# Reshaping a nanobody against 4a-hydroxytetrahydrobiopterin dehydratase

The target was 4a-hydroxytetrahydrobiopterin dehydratase from Kazachstania.

Target sequence: MYNKSLRVNAVKVGLKEVKGLLVDNAPLSQWQIRNNDSNLVRECTFKTFEQTWGFLTQVSMRAHLWGHHPTVTTTYNKVRIELTTHDIANDSTDLSNCGAISDIDIKLAKQIEKYLELYKSEE

Starting nanobody, numbered sequentially along the chain: QVQLQESGGGLVQAGGSLRLSCATSTHLSNLRYVAWFRQAPGKEREFVAVLYIKSGSADYANSVKNRFTISRDNAKNTVYLQMNSLKPEDTAVYYCAAEDPNDDPDDPFGKINWGQGTQVTVSS

In silico complex, binder last:
């Protein structure tokens, strides 16, 4: 049985606005803008392999519910998450070579930080 | 909605210390975090420190790490920012912020509520 995917029309967020959102949201303070201003990137390290895959499982399930899937790179207890949205660039660039940061990317970044908070109490 | 009130600002000489207080209108246990930000004249608002209430863990901006300490008093519903070794570049209006609780399971964050700010001035 599938939960209905949250269908949100992705809206490009301008770079100035993205930077403001990262500043104003304290949990987003460790997210970085990369790849010619097209990606949000978060790197994190967990105490255990089990926590790492607990976190990744939560991220993957939420990403699928929202129909917006990140790039995830993991080795043992280290994770790199990259968020971008393809096919929303508004300028005349080649869409096949770049994405842009959208409101869905910001929303998922906020949710990822909520999952990371679950592992902060395990010292 | 959560209301926040800062206090403790003032004029201090470089190298001095101040402690800011952020009183919240709700029990701290109802909040995910309480954070401090600052804004100097003509500059953008910047993150200073955050305290995650449930875990008790804290994060700091690099510019204040090892000089500022965030803490709390649960009985008073108050979060503190202890500022030591103050520098003229720490001069700013300091704001505390907290997210209103959000009961929408598909929205990971609530709306951010800001206090009105307290002025900190560090003279050389």
């Amino acid at each position: 049985m599938y939960n209905k995917s949250l269908r949100v029309n992705a809206v490009k967020v301008g770079l100035k606005e993205v930077k403001g959102l990262l500043v104003d949201n304290a949990p987003l303070s460790q997210w970085q803008i990369r790849n010619n201003d097209s990606n949000l990137v978060r790197e994190c390290t967990f105490k255990t392999f089990e926590q790492t895959w607990g976190f990744l499982t939560q991220v993957s399930m939420r990403a699928h519910l929202w129909g917006h899937h990140p790039t995830v790179t993991t080795t043992y207890n280290k994770v790199r998450i990259e968020l971008t949205t393809h096919d929303i660039a508004n300028d005349s660039t080649d869409l096949s070579n770049c994405g842009a940061i959208s409101d869905i990317d910001i929303k998922l970044a906020k949710q990822i930080e909520k999952y990371l908070e679950l592992y902060k109490s395990e010292e | 909605q959560v209301q926040l009130q800062e206090s403790g600002g003032g004029l201090v000489q470089a190298g001095g210390s101040l402690r800011l207080s952020c009183a919240t209108s709700t029990h701290l246990s109802n909040l995910r975090y309480v954070a401090w930000f600052r804004q100097a004249p003509g500059k953008e608002r910047e993150f200073v420190a955050v305290l995650y209430i449930k875990s008790g863990s804290a994060d700091y901006a690099n510019s204040v790490k090892n000089r500022f300490t965030i803490s709390r008093d649960n009985a008073k519903n108050t979060v503190y920012l202890q500022m030591n070794s103050l520098k003229p570049e720490d001069t700013a209006v300091y704001y505390c912020a907290a997210e209103d609780p959000n009961d929408d399971p598909d929205d990971p964050f609530g709306k951010i509520n800001w206090g009105q700010g307290t002025q900190v001035t560090v003279s050389s």

All structures and binding outcomes here were computed predictions, and none was measured in an experiment.

## The target's Asn25 to Pro27 patch and its surroundings

The first step changed the binder's isoleucine 112 to glutamate, and the model expected binding to fall sharply. Ile112, in CDR3, had rested against the target's Asn25, whereas the variant could not be placed reliably on the target. A carboxylate is costly to remove from water, so it probably made a poor substitute for a hydrocarbon at this contact. The starting design remained the template, meaning the best design so far, on which the next replacement was made.

The next variant combined serine 57 to glutamate with aspartate 106 to methionine, and was predicted to be far less able to bind. Ser57 in CDR2 had only grazed the target's Lys120, and Asp106 in CDR3 had done the same at the target's Trp66 and Lys107. Such faint contacts did not explain why the variant lacked a dependable binding position. Neither replacement was kept.

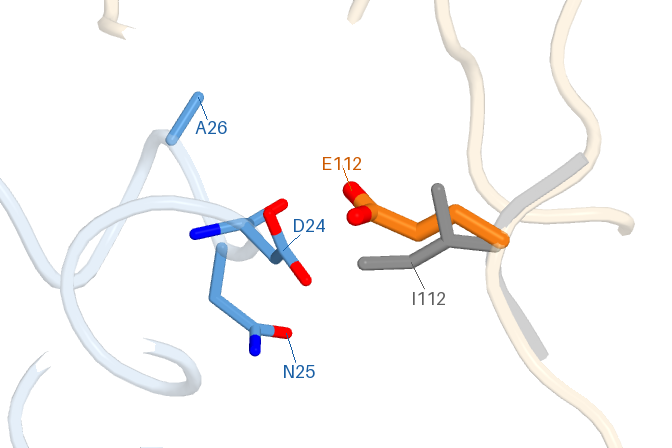
Isoleucine 112 to glutamate is laid onto the template's pose near target Asp24, Asn25 and Ala26, with the old side chain gray, the new one orange and the target's residues blue. Here and below, any dashes link polar atoms that lie close in one sampled model; some don't hold up in repeat predictions, and the text doesn't count them.



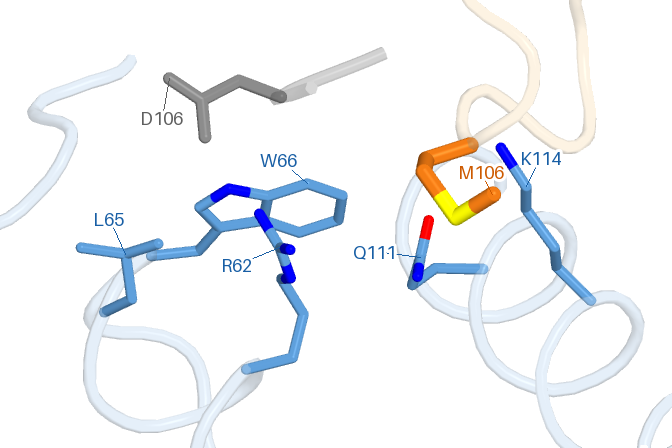
Aspartate 106 to methionine is laid onto the template's pose near target Arg62, Leu65, Trp66, Gln111 and Lys114.

A binder bearing tyrosine 33 to phenylalanine and serine 57 to tryptophan was expected to stick far worse than the template. Tyr33 in CDR1 had lain against the target's Ala26 and Pro27, while Ser57 sat at the fringe of the target's Lys120. No convincing complex emerged, and the pair was dropped. Either the missing tyrosine hydroxyl or the bulky new indole could have been responsible.

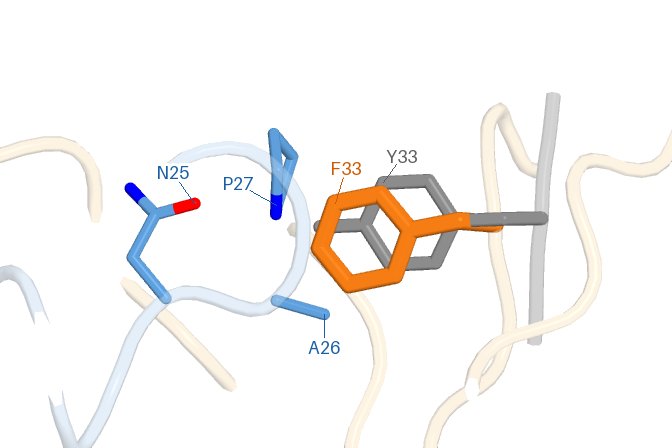
Tyrosine 33 to phenylalanine is shown with target Asn25, Ala26 and Pro27.

In the isoleucine 112 to histidine variant, the predicted interaction was weakened, so the template stood. Where Ile112 had met the target's Asn25, no trustworthy contacts could now be assigned. Histidine is flat, polar and usually neutral, which suggested that the trouble with glutamate had gone beyond charge and that this position preferred a nonpolar, branched side chain.

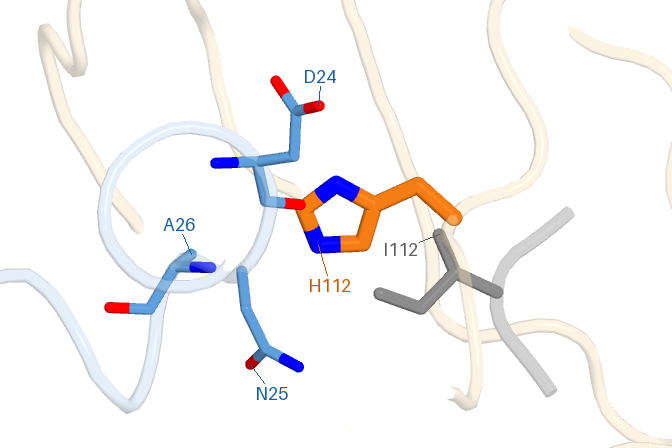
Isoleucine 112 to histidine is shown with target Asp24, Asn25 and Ala26.

## Around the target's lysines

Changing aspartate 59 to glutamate gave what was likely a better binder than the template. Asp59 in CDR2 had formed a salt bridge with the target's Lys120. Glu59 preserved it and added a hydrogen bond to the target's Gln30. Glutamate carries the same charge on a side chain one methylene longer, and that reach plausibly let it serve both partners. This design became the template.

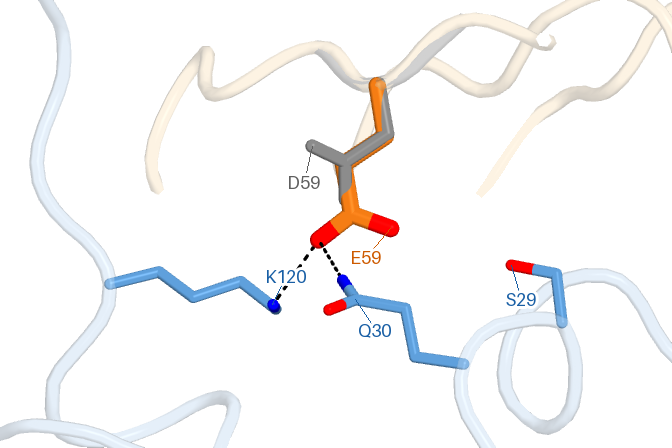
Aspartate 59 to glutamate is shown with target Ser29, Gln30 and Lys120.

In the following step, glycine 56 to glutamine together with phenylalanine 109 to serine was predicted to strengthen binding greatly. Gly56 had brushed the target's Glu122, and Gln56 found no lasting partner. Phe109 had hardly reached the target's Lys110, whereas Ser109 hydrogen-bonded to it.

Nearby CDR3 residues also engaged. The target's Arg62 gained a hydrogen bond with the binder's Pro105 backbone and a salt bridge with its Asp106, and the binder's Pro108 settled against the target's Trp66. Removing a large ring may have let the loop seat more closely, although the effects of the two replacements were not separated. Both entered the template.

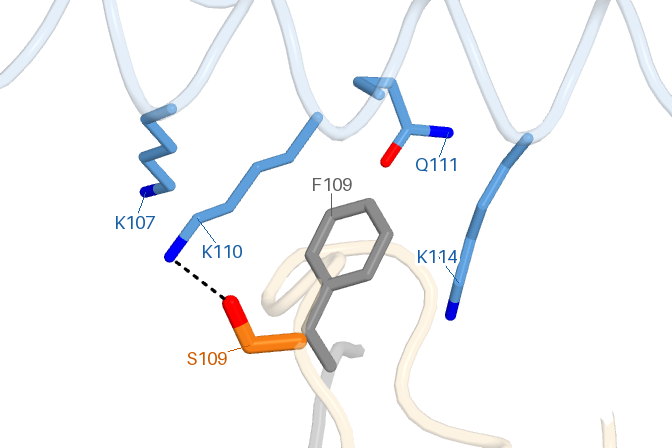
Phenylalanine 109 to serine is shown with target Lys107, Lys110, Gln111 and Lys114.

For tyrosine 33 to glycine with serine 55 to asparagine, the model expected a steep fall in binding. Tyr33 had covered the target's Ala26 and Pro27, and Ser55 had leaned on the target's Lys120, but the variant's placement was uncertain. Glycine removed the whole ring from a nonpolar patch, and asparagine needed more room than serine. Either might have hurt, and neither was retained.

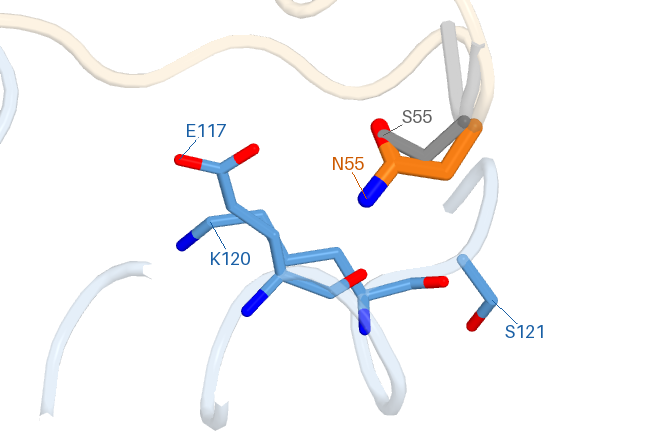
Serine 55 to asparagine is laid onto the template's pose near target Glu117, Lys120 and Ser121.

Serine 57 to glutamate, now paired with aspartate 107 to threonine, was predicted to leave the nanobody much less able to bind. In this template Ser57 sat against the target's Lys120, and Asp107 skimmed the target's Lys114. An acid beside a lysine might seem to promise a salt bridge, yet no reliable complex formed in the model and the template stayed. Every variant enlarging Ser57 had fared badly, though always with a second replacement present.

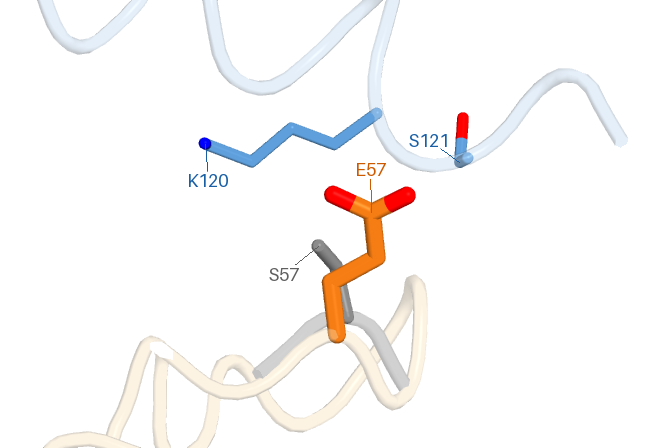
Serine 57 to glutamate is shown with target Lys120 and Ser121.

The binder carrying arginine 32 to glutamine and glutamate 59 to serine was expected to hold the target far less well than the template. Arg32 in CDR1 had lain along the target's Pro27, Lys114 and Glu117, forming a salt bridge with the last. Glu59 had linked the target's Gln30 and Lys120. Shorter, neutral side chains could supply neither salt bridge, a plausible reason why the variant had no clear docking position. It was set aside.

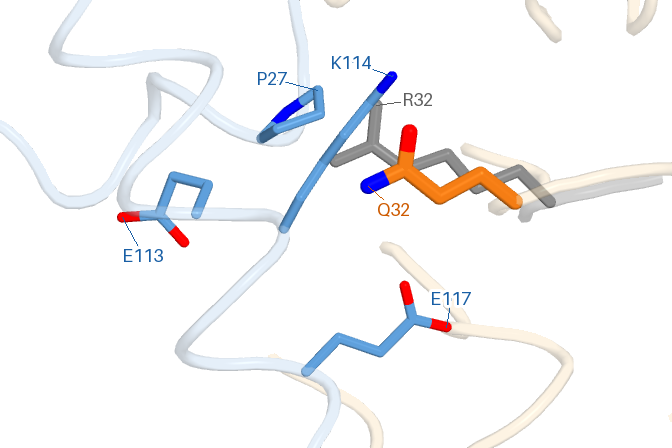
Arginine 32 to glutamine is shown with target Pro27, Glu113, Lys114 and Glu117.

## Along CDR3

With proline 108 to isoleucine, the modelled interaction was weakened. Pro108 had nestled among the target's Trp66, Lys107, Lys110 and Gln111, its backbone hydrogen-bonded to Lys114. Ile108 instead met the target's Val13, Asp103 and Ile106, with a backbone hydrogen bond to Lys110.

The binder's Pro105 and Asp106 lost their links to the target's Arg62. Asp106 also traded a backbone hydrogen bond to the target's Lys107 for a salt bridge, and the binder's Tyr52 picked up the target's Pro27. Proline restricts the backbone, so it probably held CDR3 in a shape worth more than these new contacts. The template kept Pro108.

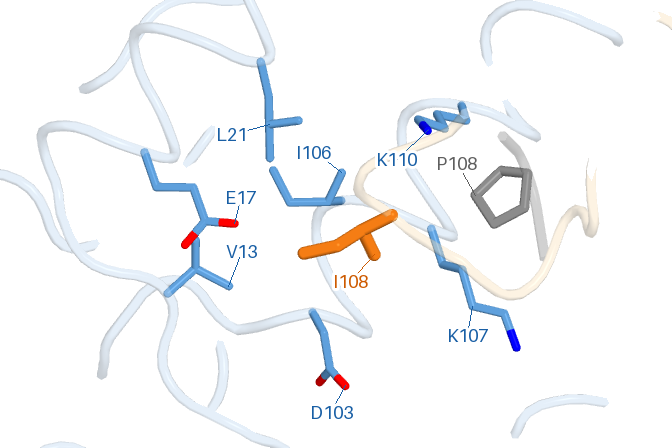
Proline 108 to isoleucine is shown with the old binder laid onto the new pose, near target Val13, Asp103, Ile106, Lys107 and Lys110.

Returning glutamine 56 to glycine while changing proline 101 to aspartate produced what was likely a better binder than the template. Gly56 regained a light touch on the target's Glu122, where Gln56 had made no stable contact. Neither Pro101 nor Asp101 consistently met the target, and the binder's Ser109 lost its hydrogen bond to the target's Lys110. The contacts therefore did not explain the gain. Both replacements were carried into the new template.

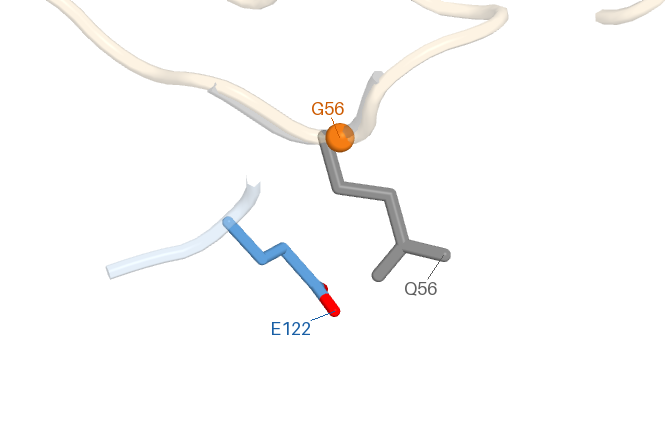
Glutamine 56 to glycine is shown with target Glu122.

In the next step, isoleucine 112 to asparagine was predicted to weaken binding severely, and it was not adopted. Ile112 had still rested on the target's Asn25, while the variant could not be positioned with confidence. Asparagine is fairly close to isoleucine in size but polar. Alongside the glutamate and histidine results, this pointed to a need for hydrophobic packing here.

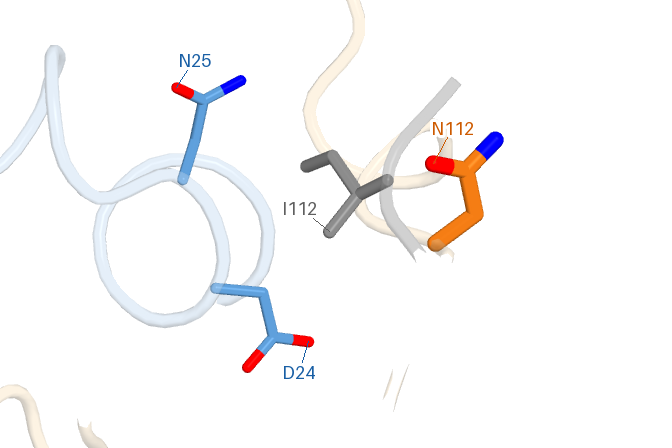
Isoleucine 112 to asparagine is laid onto the template's pose near target Asp24 and Asn25.

For arginine 32 to tyrosine plus proline 105 to glutamate, the model expected binding to drop a long way. Tyr32 still touched the target's Pro27 and reached Lys114, but Arg32's salt bridge with the target's Glu117 was gone. Pro105's backbone had hydrogen-bonded to the target's Gln111, whereas Glu105 lay against the target's Arg62 with a backbone hydrogen bond to Trp66.

Elsewhere, the binder's Tyr52 gained the target's Pro27, but Tyr52 and Ser57 both left the target's Lys120, and framework Phe47 left the target's Ser29. Losing the charge pair, loosening CDR3 or both may have shifted the binder. The template was unchanged.

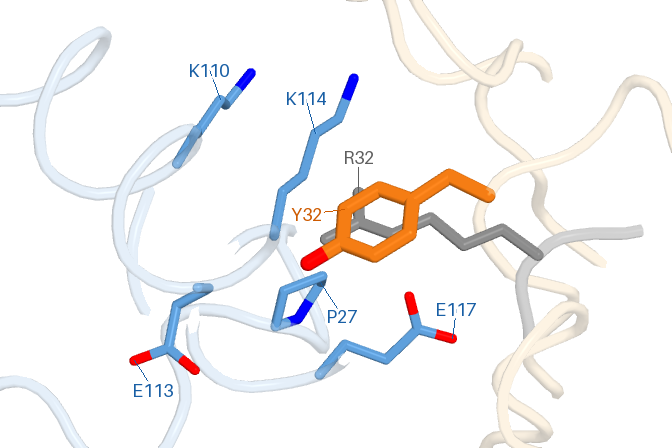
Arginine 32 to tyrosine is shown with target Pro27, Lys110, Glu113, Lys114 and Glu117.

## The CDR2 edge

The serine 55 to aspartate variant was computed to be far less able to bind, and was discarded. Ser55 had fitted against the target's Lys120, but Asp55 yielded no credible complex despite its complementary charge. Asparagine, of similar shape, had also appeared here in a poorly performing pair, so the position may have had room only for a small side chain.

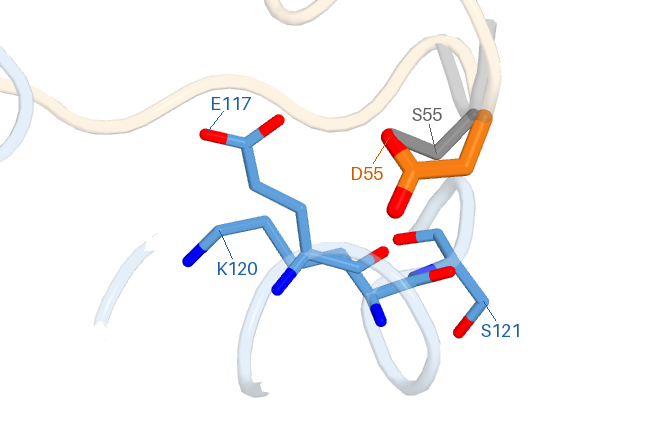
Serine 55 to aspartate is laid onto the template's pose near target Glu117, Lys120 and Ser121.

A binder with valine 50 to isoleucine and glycine 56 to tyrosine was predicted to stick worse than the template. Ile50 extended Val50's contact with the target's Ala26 to include Pro27, while Tyr56 gave up glycine's slight contact with the target's Glu122. Isoleucine may have crowded the patch, or tyrosine may have strained a turn suited to glycine. Neither went forward.

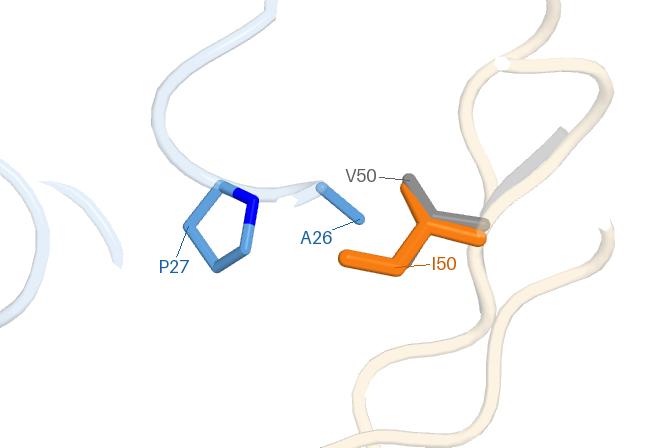
Valine 50 to isoleucine is shown with target Ala26 and Pro27.

In the variant combining glycine 56 to valine with asparagine 102 to serine, the computed interaction was weakened, and the template was retained. Val56 lost the glancing contact with the target's Glu122. Ser102 kept Asn102's hydrogen bond to the target's Lys114, which ran through the backbone. The result fitted a preference for flexible glycine at position 56 without proving it, since that position never changed alone and glutamine there had been part of a large gain.

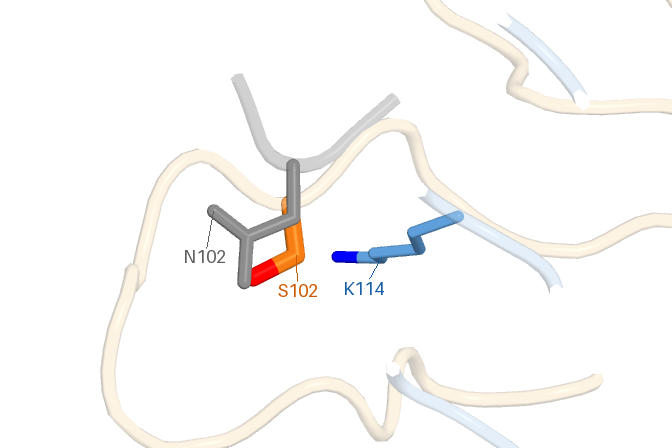
Asparagine 102 to serine is shown with target Lys114.

## The whole interface

The best design overall carried aspartate 59 to glutamate, proline 101 to aspartate and phenylalanine 109 to serine. It was predicted to bind far better than the starting nanobody, and its interface was modelled with confidence.

Final sequence: QVQLQESGGGLVQAGGSLRLSCATSTHLSNLRYVAWFRQAPGKEREFVAVLYIKSGSAEYANSVKNRFTISRDNAKNTVYLQMNSLKPEDTAVYYCAAEDDNDDPDDPSGKINWGQGTQVTVSS

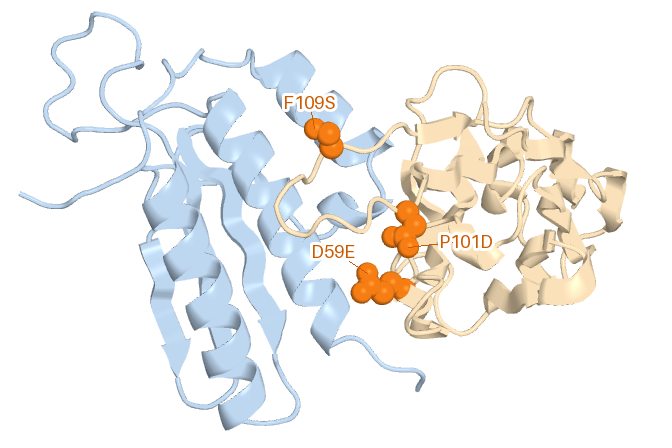
The final complex is shown with the target pale blue, the binder pale orange and the side chains that differ from the start as orange spheres.

The predictions favored a binder that covered the target's Asp24 to Pro27 stretch with aromatic and aliphatic side chains: Tyr33, Val50 and Ile112, supported by framework Phe37, Phe47 and Trp114. The evidence was clearest at position 112, where every polar replacement lowered predicted binding. The framework contacts were never varied.

Around that patch, the predictions favored well-placed charges. The binder's Arg32 and Arg45 paired with the target's Glu117 and Asp24, and its Asp106 with the target's Arg62. At binder position 59, the longer acid reached both Gln30 and Lys120 on the target. In CDR3, the preferred design kept rigid Pro108 against the target's Trp66, Lys110 and Gln111, and offered backbone hydrogen bonds to Gln111 and Lys114. The binder's Ser109 and Asp101 accompanied gains, though neither was tested alone.

The predictions argued against adding an acid merely because a target lysine lay nearby. They favored keeping the binder's Ser55 small and, less certainly, Gly56 and Ser57 too, and they disfavored variants that gave up Arg32, Tyr33, Pro108 or Ile112.